Shaping a minibinder against a glyoxalase family enzyme

The target is an enzyme of the catechol 2,3-dioxygenase-like lactoylglutathione lyase family, from Pseudomonadota. Its binding site is mostly helical, with small hydrophobic side chains lying among charged ones.

The target sequence, which may be one domain of the protein: MATAPILGLSHLTFIVRDVDRTAHLFCEGLGAQEVYDSQGRNFSLSREKFVLLGGLWLAFMEGEPPAERTYRHVAFAVADEDLPVCEARLRALGAEVRPPRPRVEGEGQSLYFYDFDNHLFELHTGTLAQRLARYAQG

The starting minibinder, 67 residues long: QKLSKKEIGKIVKKYYAEVKAKKDAGELTPEVKRKFNKEAAALFRKYGKNPHFKALYIKYMRRIMLQ

In silico complex, binder last:
Amino acid sequence: MATAPILGLSHLTFIVRDVDRTAHLFCEGLGAQEVYDSQGRNFSLSREKFVLLGGLWLAFMEGEPPAERTYRHVAFAVADEDLPVCEARLRALGAEVRPPRPRVEGEGQSLYFYDFDNHLFELHTGTLAQRLARYAQG
Amino acid sequence: QKLSKKEIGKIVKKYYAEVKAKKDAGELTPEVKRKFNKEAAALFRKYGKNPHFKALYIKYMRRIMLQ
């Protein structure tokens, strides 16, 4: 018996100036695997690349990205032990890694970074269950 | 560990040299990349609190990653 009609997250799309550079950031920085490159074909609105990140489909489409930064972001799950190496690789690749936030027991750790096109991302080590358990304690 | 900048530098350079050798040989397969990522995580566990380690890791690895 199905419990809901939505099966989950299919993909996320980001408009970027340089799909090669952004795919490289995710592949070399975070371990994504490139699975599609439109190159010069016109199956969509512009040139695009797809990567798989932890099984999640990310689409990078060439275009004019947001002019301004906002707090809108996507959080990817990461193990605690992998967070420092991800940080170092993102910095090496030129992403803007934000200052660390103070650790709060029971909430996991977060690392925030901007790509090259004002998109905000988070790497987060905690789970929803952990967060709800902490909040229930006051 | 309280290793000096010189000692940490040798450790990072050795890791860098191994990665670069595989890259130059065209041998950075997904399996090899996973192996190097596990080794990097182990180095960060062991040396991540050393004040020189992260900066030197970034310095050396940038050359490989921005190519």
């Amino acid at each position: 018996m199905a419990t809901a009609p939505i099966l989950g997250l299919s993909h996320l799309t980001f408009i970027v100036r340089d799909v090669d550079r952004t795919a490289h950031l995710f592949c070399e920085g975070l371990g994504a695997q490139e699975v599609y490159d439109s190159q010069g074909r016109n199956f969509s609105l512009s040139r695009e690349k797809f990567v798989l990140l932890g099984g999640l489909w990310l689409a990078f489409m060439e275009g004019e990205p947001p002019a301004e930064r906002t707090y809108r972001h996507v959080a990817f799950a990461v193990a605690d032990e992998d967070l420092p190496v991800c940080e170092a690789r993102l910095r090496a690749l030129g992403a803007e890694v934000r200052p660390p936030r103070p650790r709060v027991e029971g909430e996991g750790q977060s690392l925030y970074f901007y790509d090259f096109d004002n998109h905000l991302f988070e790497l987060h080590t905690g789970t929803l269950a952990q967060r709800l358990a902490r909040y229930a304690q006051g | 560990q309280k290793l000096s900048k010189k000692e940490i530098g040798k450790i990072v350079k050795k890791y860098y040299a191994e990665v670069k050798a595989k890259k130059d040989a065209g041998e950075l397969t997904p399996e090899v990349k996973r192996k190097f990522n596990k080794e990097a995580a182990a180095l960060f566990r062991k040396y991540g609190k050393n004040p020189h380690f992260k900066a030197l890791y970034i310095k050396y690895m940038r050359r490989i990653m921005l190519q």

Every structure and every change in binding described here is a computed prediction, not a measurement.

The binder starts with its second and third helices against the site. Its F44, Y57, I58, M65 and L66 cover a target helix from P84 to L93, while N37 and Y57 hydrogen bond to target R89. Binder K33 and K54 form salt bridges with target E28 and E87, respectively. Each variant is made from the current lead, initially this design, and compared with it. All replacements are in the binder.

R to K at position 62, with M to S at position 65, is predicted to be strongly unfavorable for binding. In the lead, R62 hydrogen bonds to the backbone of target R91 and A92, and M65 rests on target R89 and L93. The variant has no reliable pose, but lysine offers fewer hydrogen bonding options and serine much less packing surface, so either could be costly.

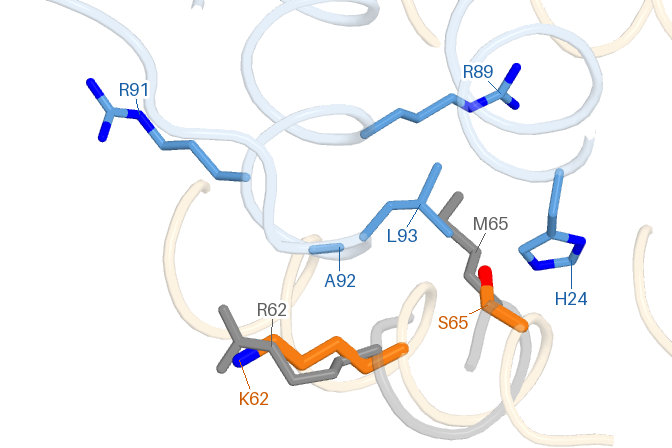
R to K at position 62 and M to S at position 65 near target H24, R89, R91, A92 and L93, with old side chains gray, new ones orange and target residues blue. In every panel, a dashed line is a polar contact in that particular model; the text counts only contacts that most of the models share.

Next comes K to E at position 33 with R to I at position 62, and predicted binding worsens. The first puts a negative charge where lysine pairs with target E28, and the second removes a side chain that donates hydrogen bonds to the target backbone. Both are plausible causes, though the new contacts are uncertain.

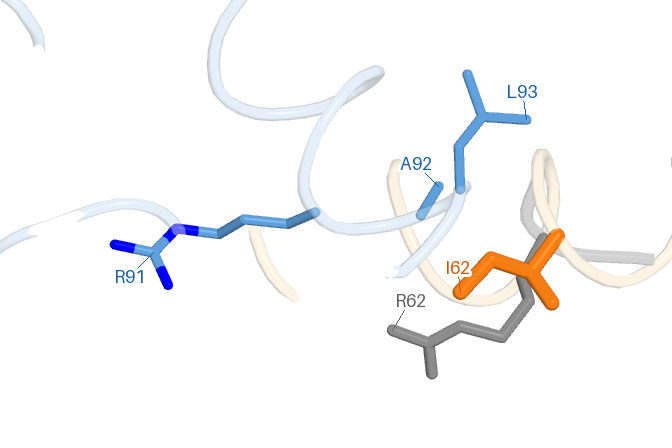
R to I at position 62, laid onto the lead's pose beside target R91, A92 and L93.

With K to G at position 54 and I to T at position 58, the binder is expected to hold the target far less firmly. Glycine cannot keep the salt bridge to target E87 and tends to loosen helices. Threonine is smaller and more polar than I58, which nestles against target A88, R91 and A92.

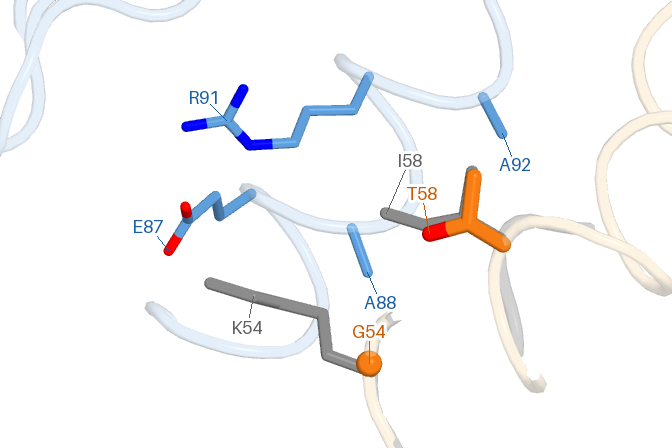
K to G at position 54 and I to T at position 58, overlaid on the lead's pose near target E87, A88, R91 and A92.

Y to E at position 57, with M to E at position 65, is likely to be very detrimental to binding. Y57 covers target A88 and hydrogen bonds to R89, while M65 lies against R89 and L93. Glutamates might seem good partners for that arginine, but burying their charges on this partly hydrophobic surface probably costs too much.

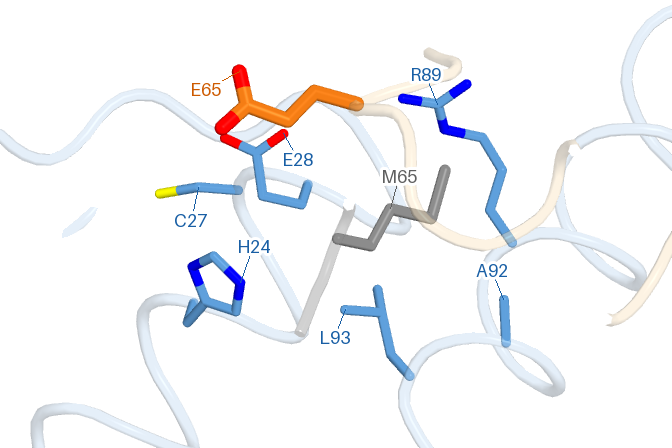
M to E at position 65, overlaid on the lead's pose near target H24, E28, R89 and L93.

Predicted binding after A to G at position 40 and K to E at position 54 is sharply reduced. A40 only grazes target V85, so glycine may matter more for helix stability than for contact. At position 54, an attraction to target E87 could become a repulsion.

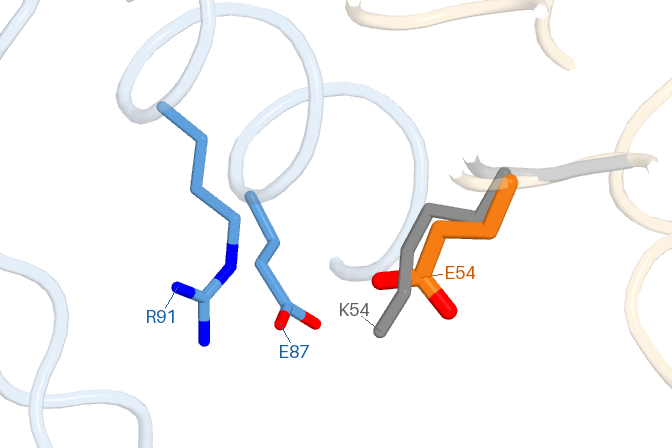
K to E at position 54, laid onto the lead's pose beside target E87 and R91.

N to Q at position 37, with F to N at position 44, is computed to be highly unfavorable. Glutamine lengthens the side chain that hydrogen bonds to target R89. Asparagine removes the ring spanning target P84, V85 and A88, which may leave that hydrophobic patch poorly covered.

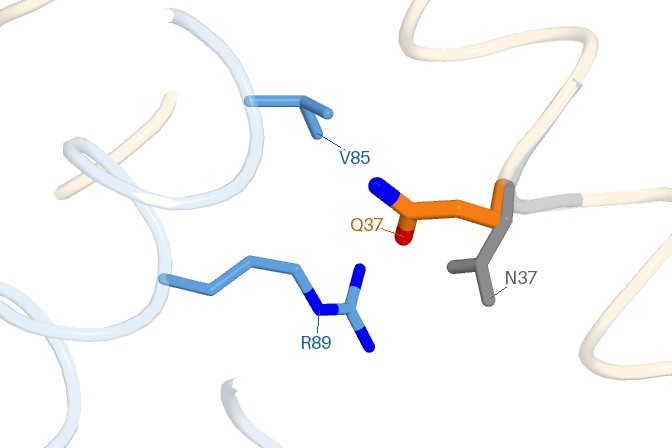
N to Q at position 37, overlaid on the lead's pose near target V85 and R89.

For F to W at position 44 with Y to Q at position 57, modelled binding worsens greatly. Both original rings touch target A88. Tryptophan may be too bulky there, and glutamine lacks tyrosine's flat packing face, but no dependable structure emerges to test either idea.

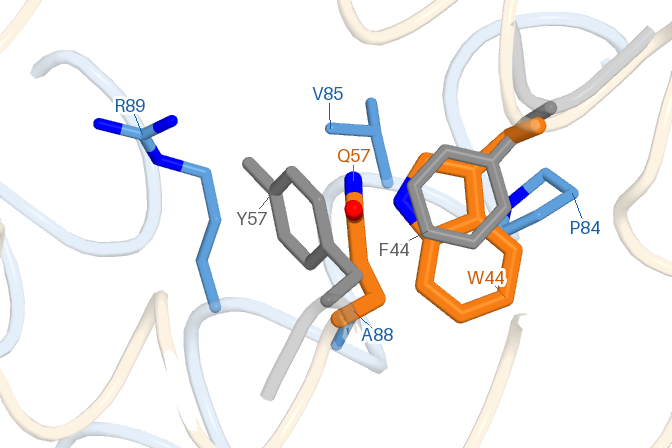
F to W at position 44 and Y to Q at position 57, laid onto the lead's pose near target P84, V85, A88 and R89.

With N to F at position 37 alone, the binder is predicted to hold the target less firmly. Phenylalanine cannot make asparagine's hydrogen bond to target R89. The ring's placement is uncertain, and in this sequence it apparently does not repay the loss.

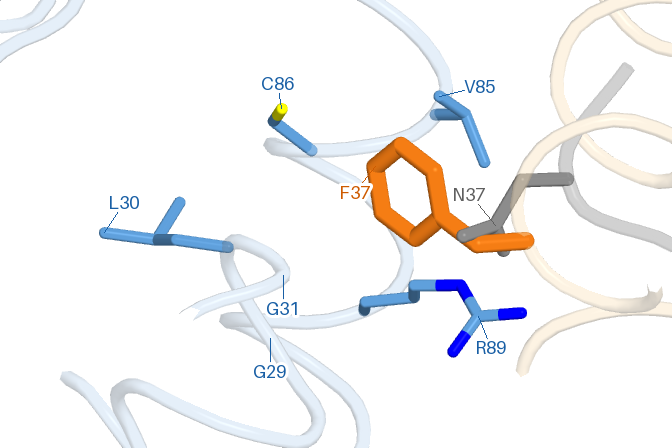
N to F at position 37, with target L30, V85, C86 and R89.

Y to D at position 57 is likely, relative to the current lead, to be severely detrimental to binding. This single replacement shows that the position matters in its own right. Aspartate, like the glutamate and glutamine tried earlier, presumably cannot both cover target A88 and reach R89 as tyrosine does.

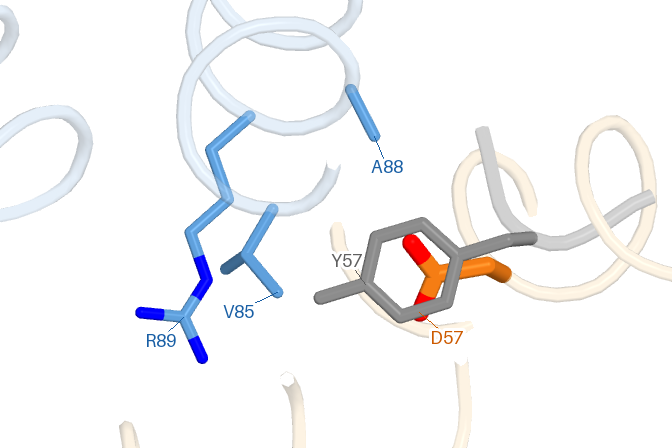
Y to D at position 57, with target V85, A88 and R89.

Computed binding after R to M at position 62 is reduced. Methionine is long enough that it might still lean on target A92, but its side chain cannot donate hydrogen bonds to the target backbone. This suggests that arginine's polar tip is useful here.

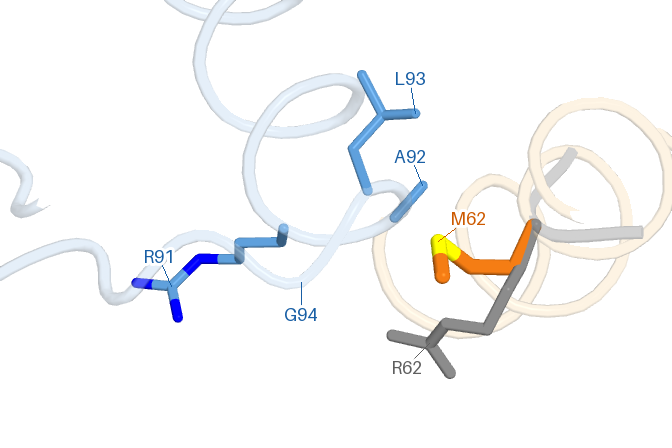
R to M at position 62, overlaid on the lead's pose near target R91, A92, L93 and G94.

I to L at position 8 is predicted to be neutral for binding. This position is in the first helix, and neither side chain makes a lasting contact with the target. Elsewhere, binder Y57 gains packing against target R89 and binder M65 against target E28, while binder K54 no longer sits near target R91. These shifts bring no clear advantage, so the starting design remains the lead.

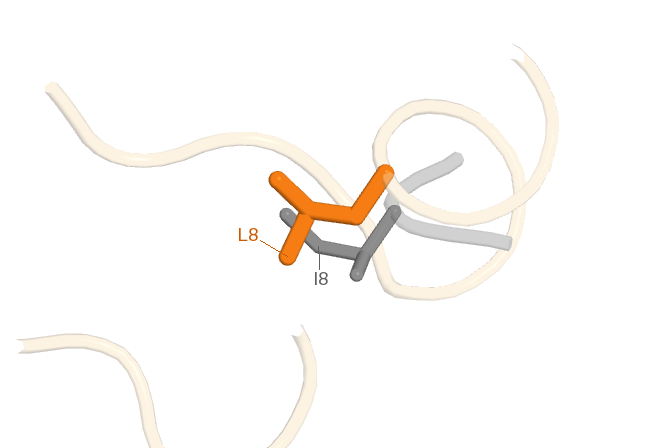
I to L at position 8, with no target residue close enough to draw.

When K to E at position 6 accompanies F to N at position 44, predicted binding worsens markedly. K6 has no consistent target contact, which makes the loss of the ring over target P84, V85 and A88 the likelier cause. An indirect effect of the charge reversal remains possible.

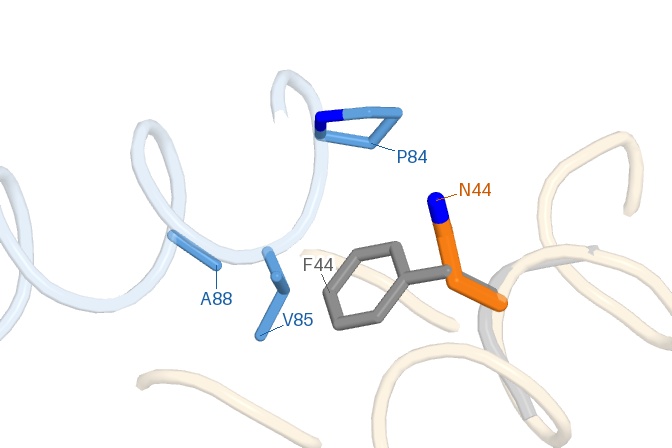
F to N at position 44, laid onto the lead's pose beside target P84, V85 and A88.

With K to Y at position 54 and I to Y at position 58, the modelled hold on the target is much weaker. Tyrosine cannot form the salt bridge to target E87. The second ring may also crowd target A88 and A92, whose short side chains let a partner helix approach closely.

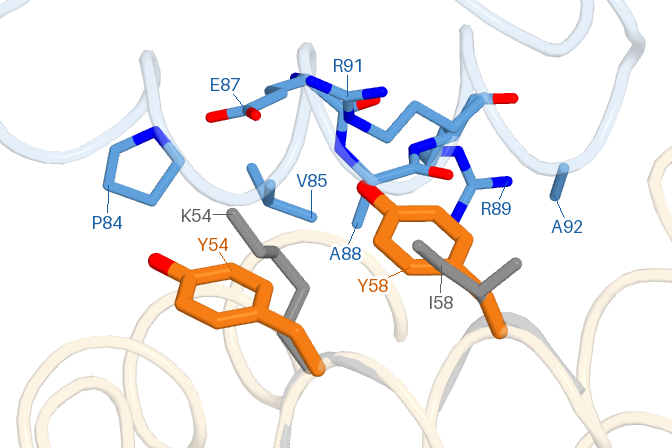
K to Y at position 54 and I to Y at position 58, overlaid on the lead's pose near target E87, A88, R91 and A92.

I to S at position 58 is expected to be very detrimental to binding. The variant cannot be placed with confidence, but serine has little surface to offer target A88, R91 and A92. Together with the threonine and tyrosine variants, this suggests a need for a medium-sized hydrophobic side chain.

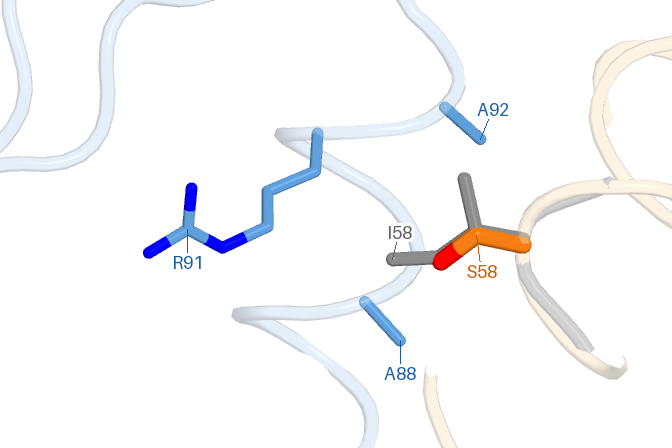
I to S at position 58, laid onto the lead's pose beside target A88, R91 and A92.

Predicted binding after M to L at position 65 is improved. Leucine keeps methionine's backbone hydrogen bond to target H24 and its packing against R89 and L93, while binder R62 loses its bond to the backbone of target R91. The contacts do not explain the gain, though a less flexible side chain may settle into place at lower cost. This variant becomes the current lead.

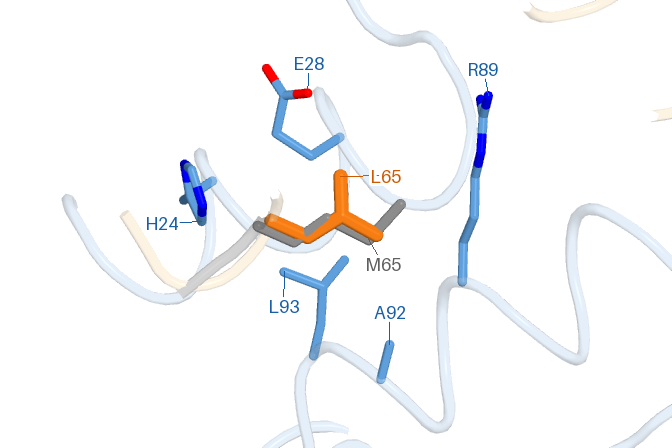
M to L at position 65, with target H24, E28, R89 and L93.

K to Q at position 54, with L to M at position 65, is predicted to be strongly unfavorable. Restoring methionine undoes the previous gain, and glutamine lacks the charge that pairs with target E87. The drop is larger than that gain, which suggests that losing the lysine also hurts. The lead keeps K54 and L65.

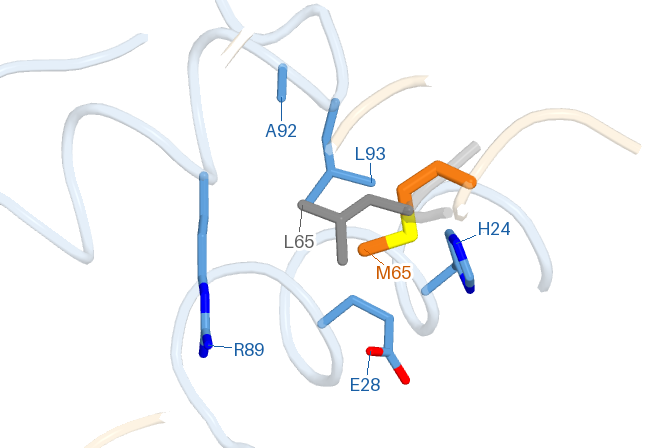
L to M at position 65, overlaid on the lead's pose near target H24, E28, R89 and L93.

The next variant pairs V to Y at position 19 with F to D at position 36, and predicted binding improves greatly. Neither original residue steadily touches the target. Now D36 forms a salt bridge with target R89, and Y19, in the first helix, brushes target E28.

Around them, binder Y15 gains a hydrogen bond to target R89, and binder R62 regains its bond to the backbone of target R91. Binder L65 shifts its packing from target R89 to E28, and binder K54 leaves both target E87 and the like charge of R91. Giving R89 more polar partners is a plausible source of the gain, although neither replacement is tested alone. Both carry forward.

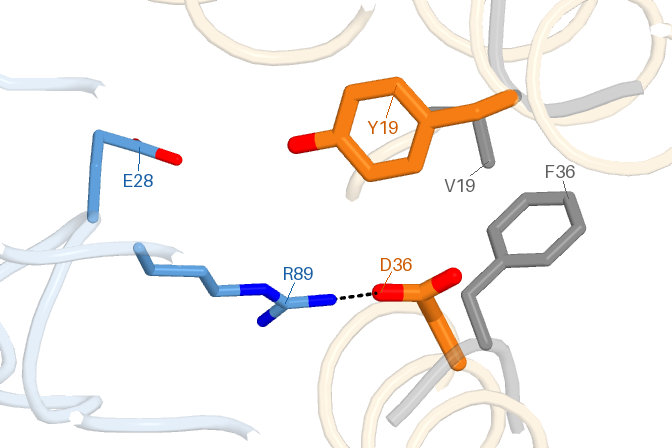
V to Y at position 19 and F to D at position 36, with target E28 and R89.

With N to F at position 37 and R to E at position 45, the binder is predicted to hold the target more firmly. In the current lead, N37 only skims target D82, V85 and R89, whereas F37 settles against V85, C86 and R89. Position 45 has no persistent contact before or after. Binder P30 also comes to rest on target Q33, and binder K38 forms a salt bridge with target D82. Both replacements are kept.

The same phenylalanine lowers predicted binding in the starting design, where it displaces a hydrogen bond to target R89. Here that bond is already gone and binder Y15 and D36 attend to the arginine, perhaps freeing position 37 for packing. A contribution from E45 cannot be excluded.

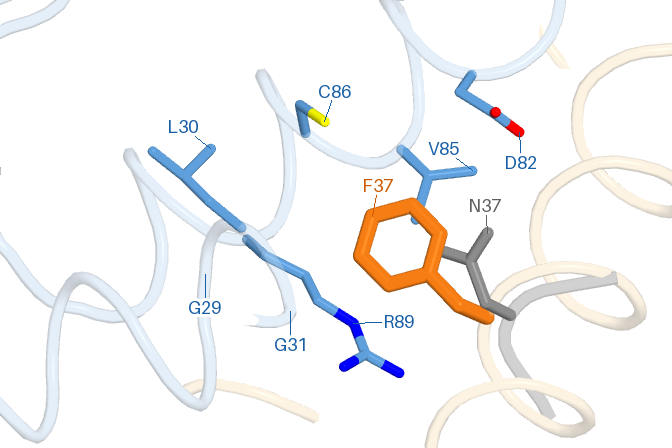
N to F at position 37, with target D82, V85, C86 and R89.

The best design overall carries Y19, D36, F37, E45 and L65. Its interface is confidently modelled, and it is predicted to bind far better than the starting design.

Its sequence: QKLSKKEIGKIVKKYYAEYKAKKDAGELTPEVKRKDFKEAAALFEKYGKNPHFKALYIKYMRRILLQ

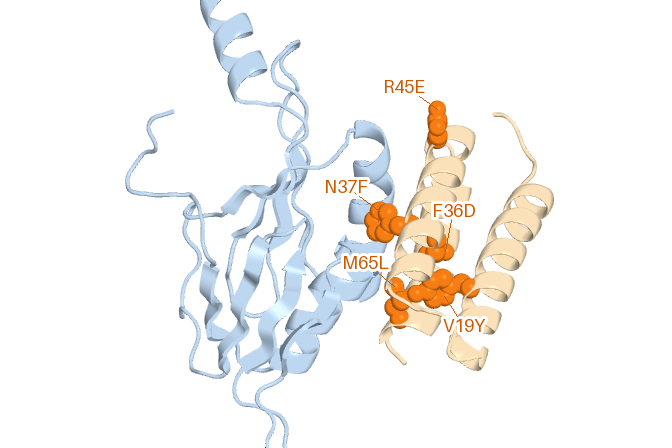
The whole final complex, with the target pale blue, the binder pale orange and side chains that differ from the start as orange spheres.

Against this target, the predictions favor well-fitted hydrophobic cover along the helix from P84 to L93. In the binder, that means phenylalanine at 44, tyrosine at 57, isoleucine at 58 and leucine at 65, alongside the untested L66. They also favor surrounding target R89 with polar partners, here binder Y15, D36 and Y57, and phenylalanine at 37 is part of a gain only with those in place. Around this core, binder R62 bonds to the target backbone, binder K33 and Y19 engage target E28, and binder K38 pairs with target D82.

The predictions argue against small polar or acidic side chains at the packing positions, most clearly 57 and 58, and against giving up arginine at 62. Paired replacements also caution against larger rings at 44 and 58, glycine in the interface helices, and negative charges facing target E28 or E87.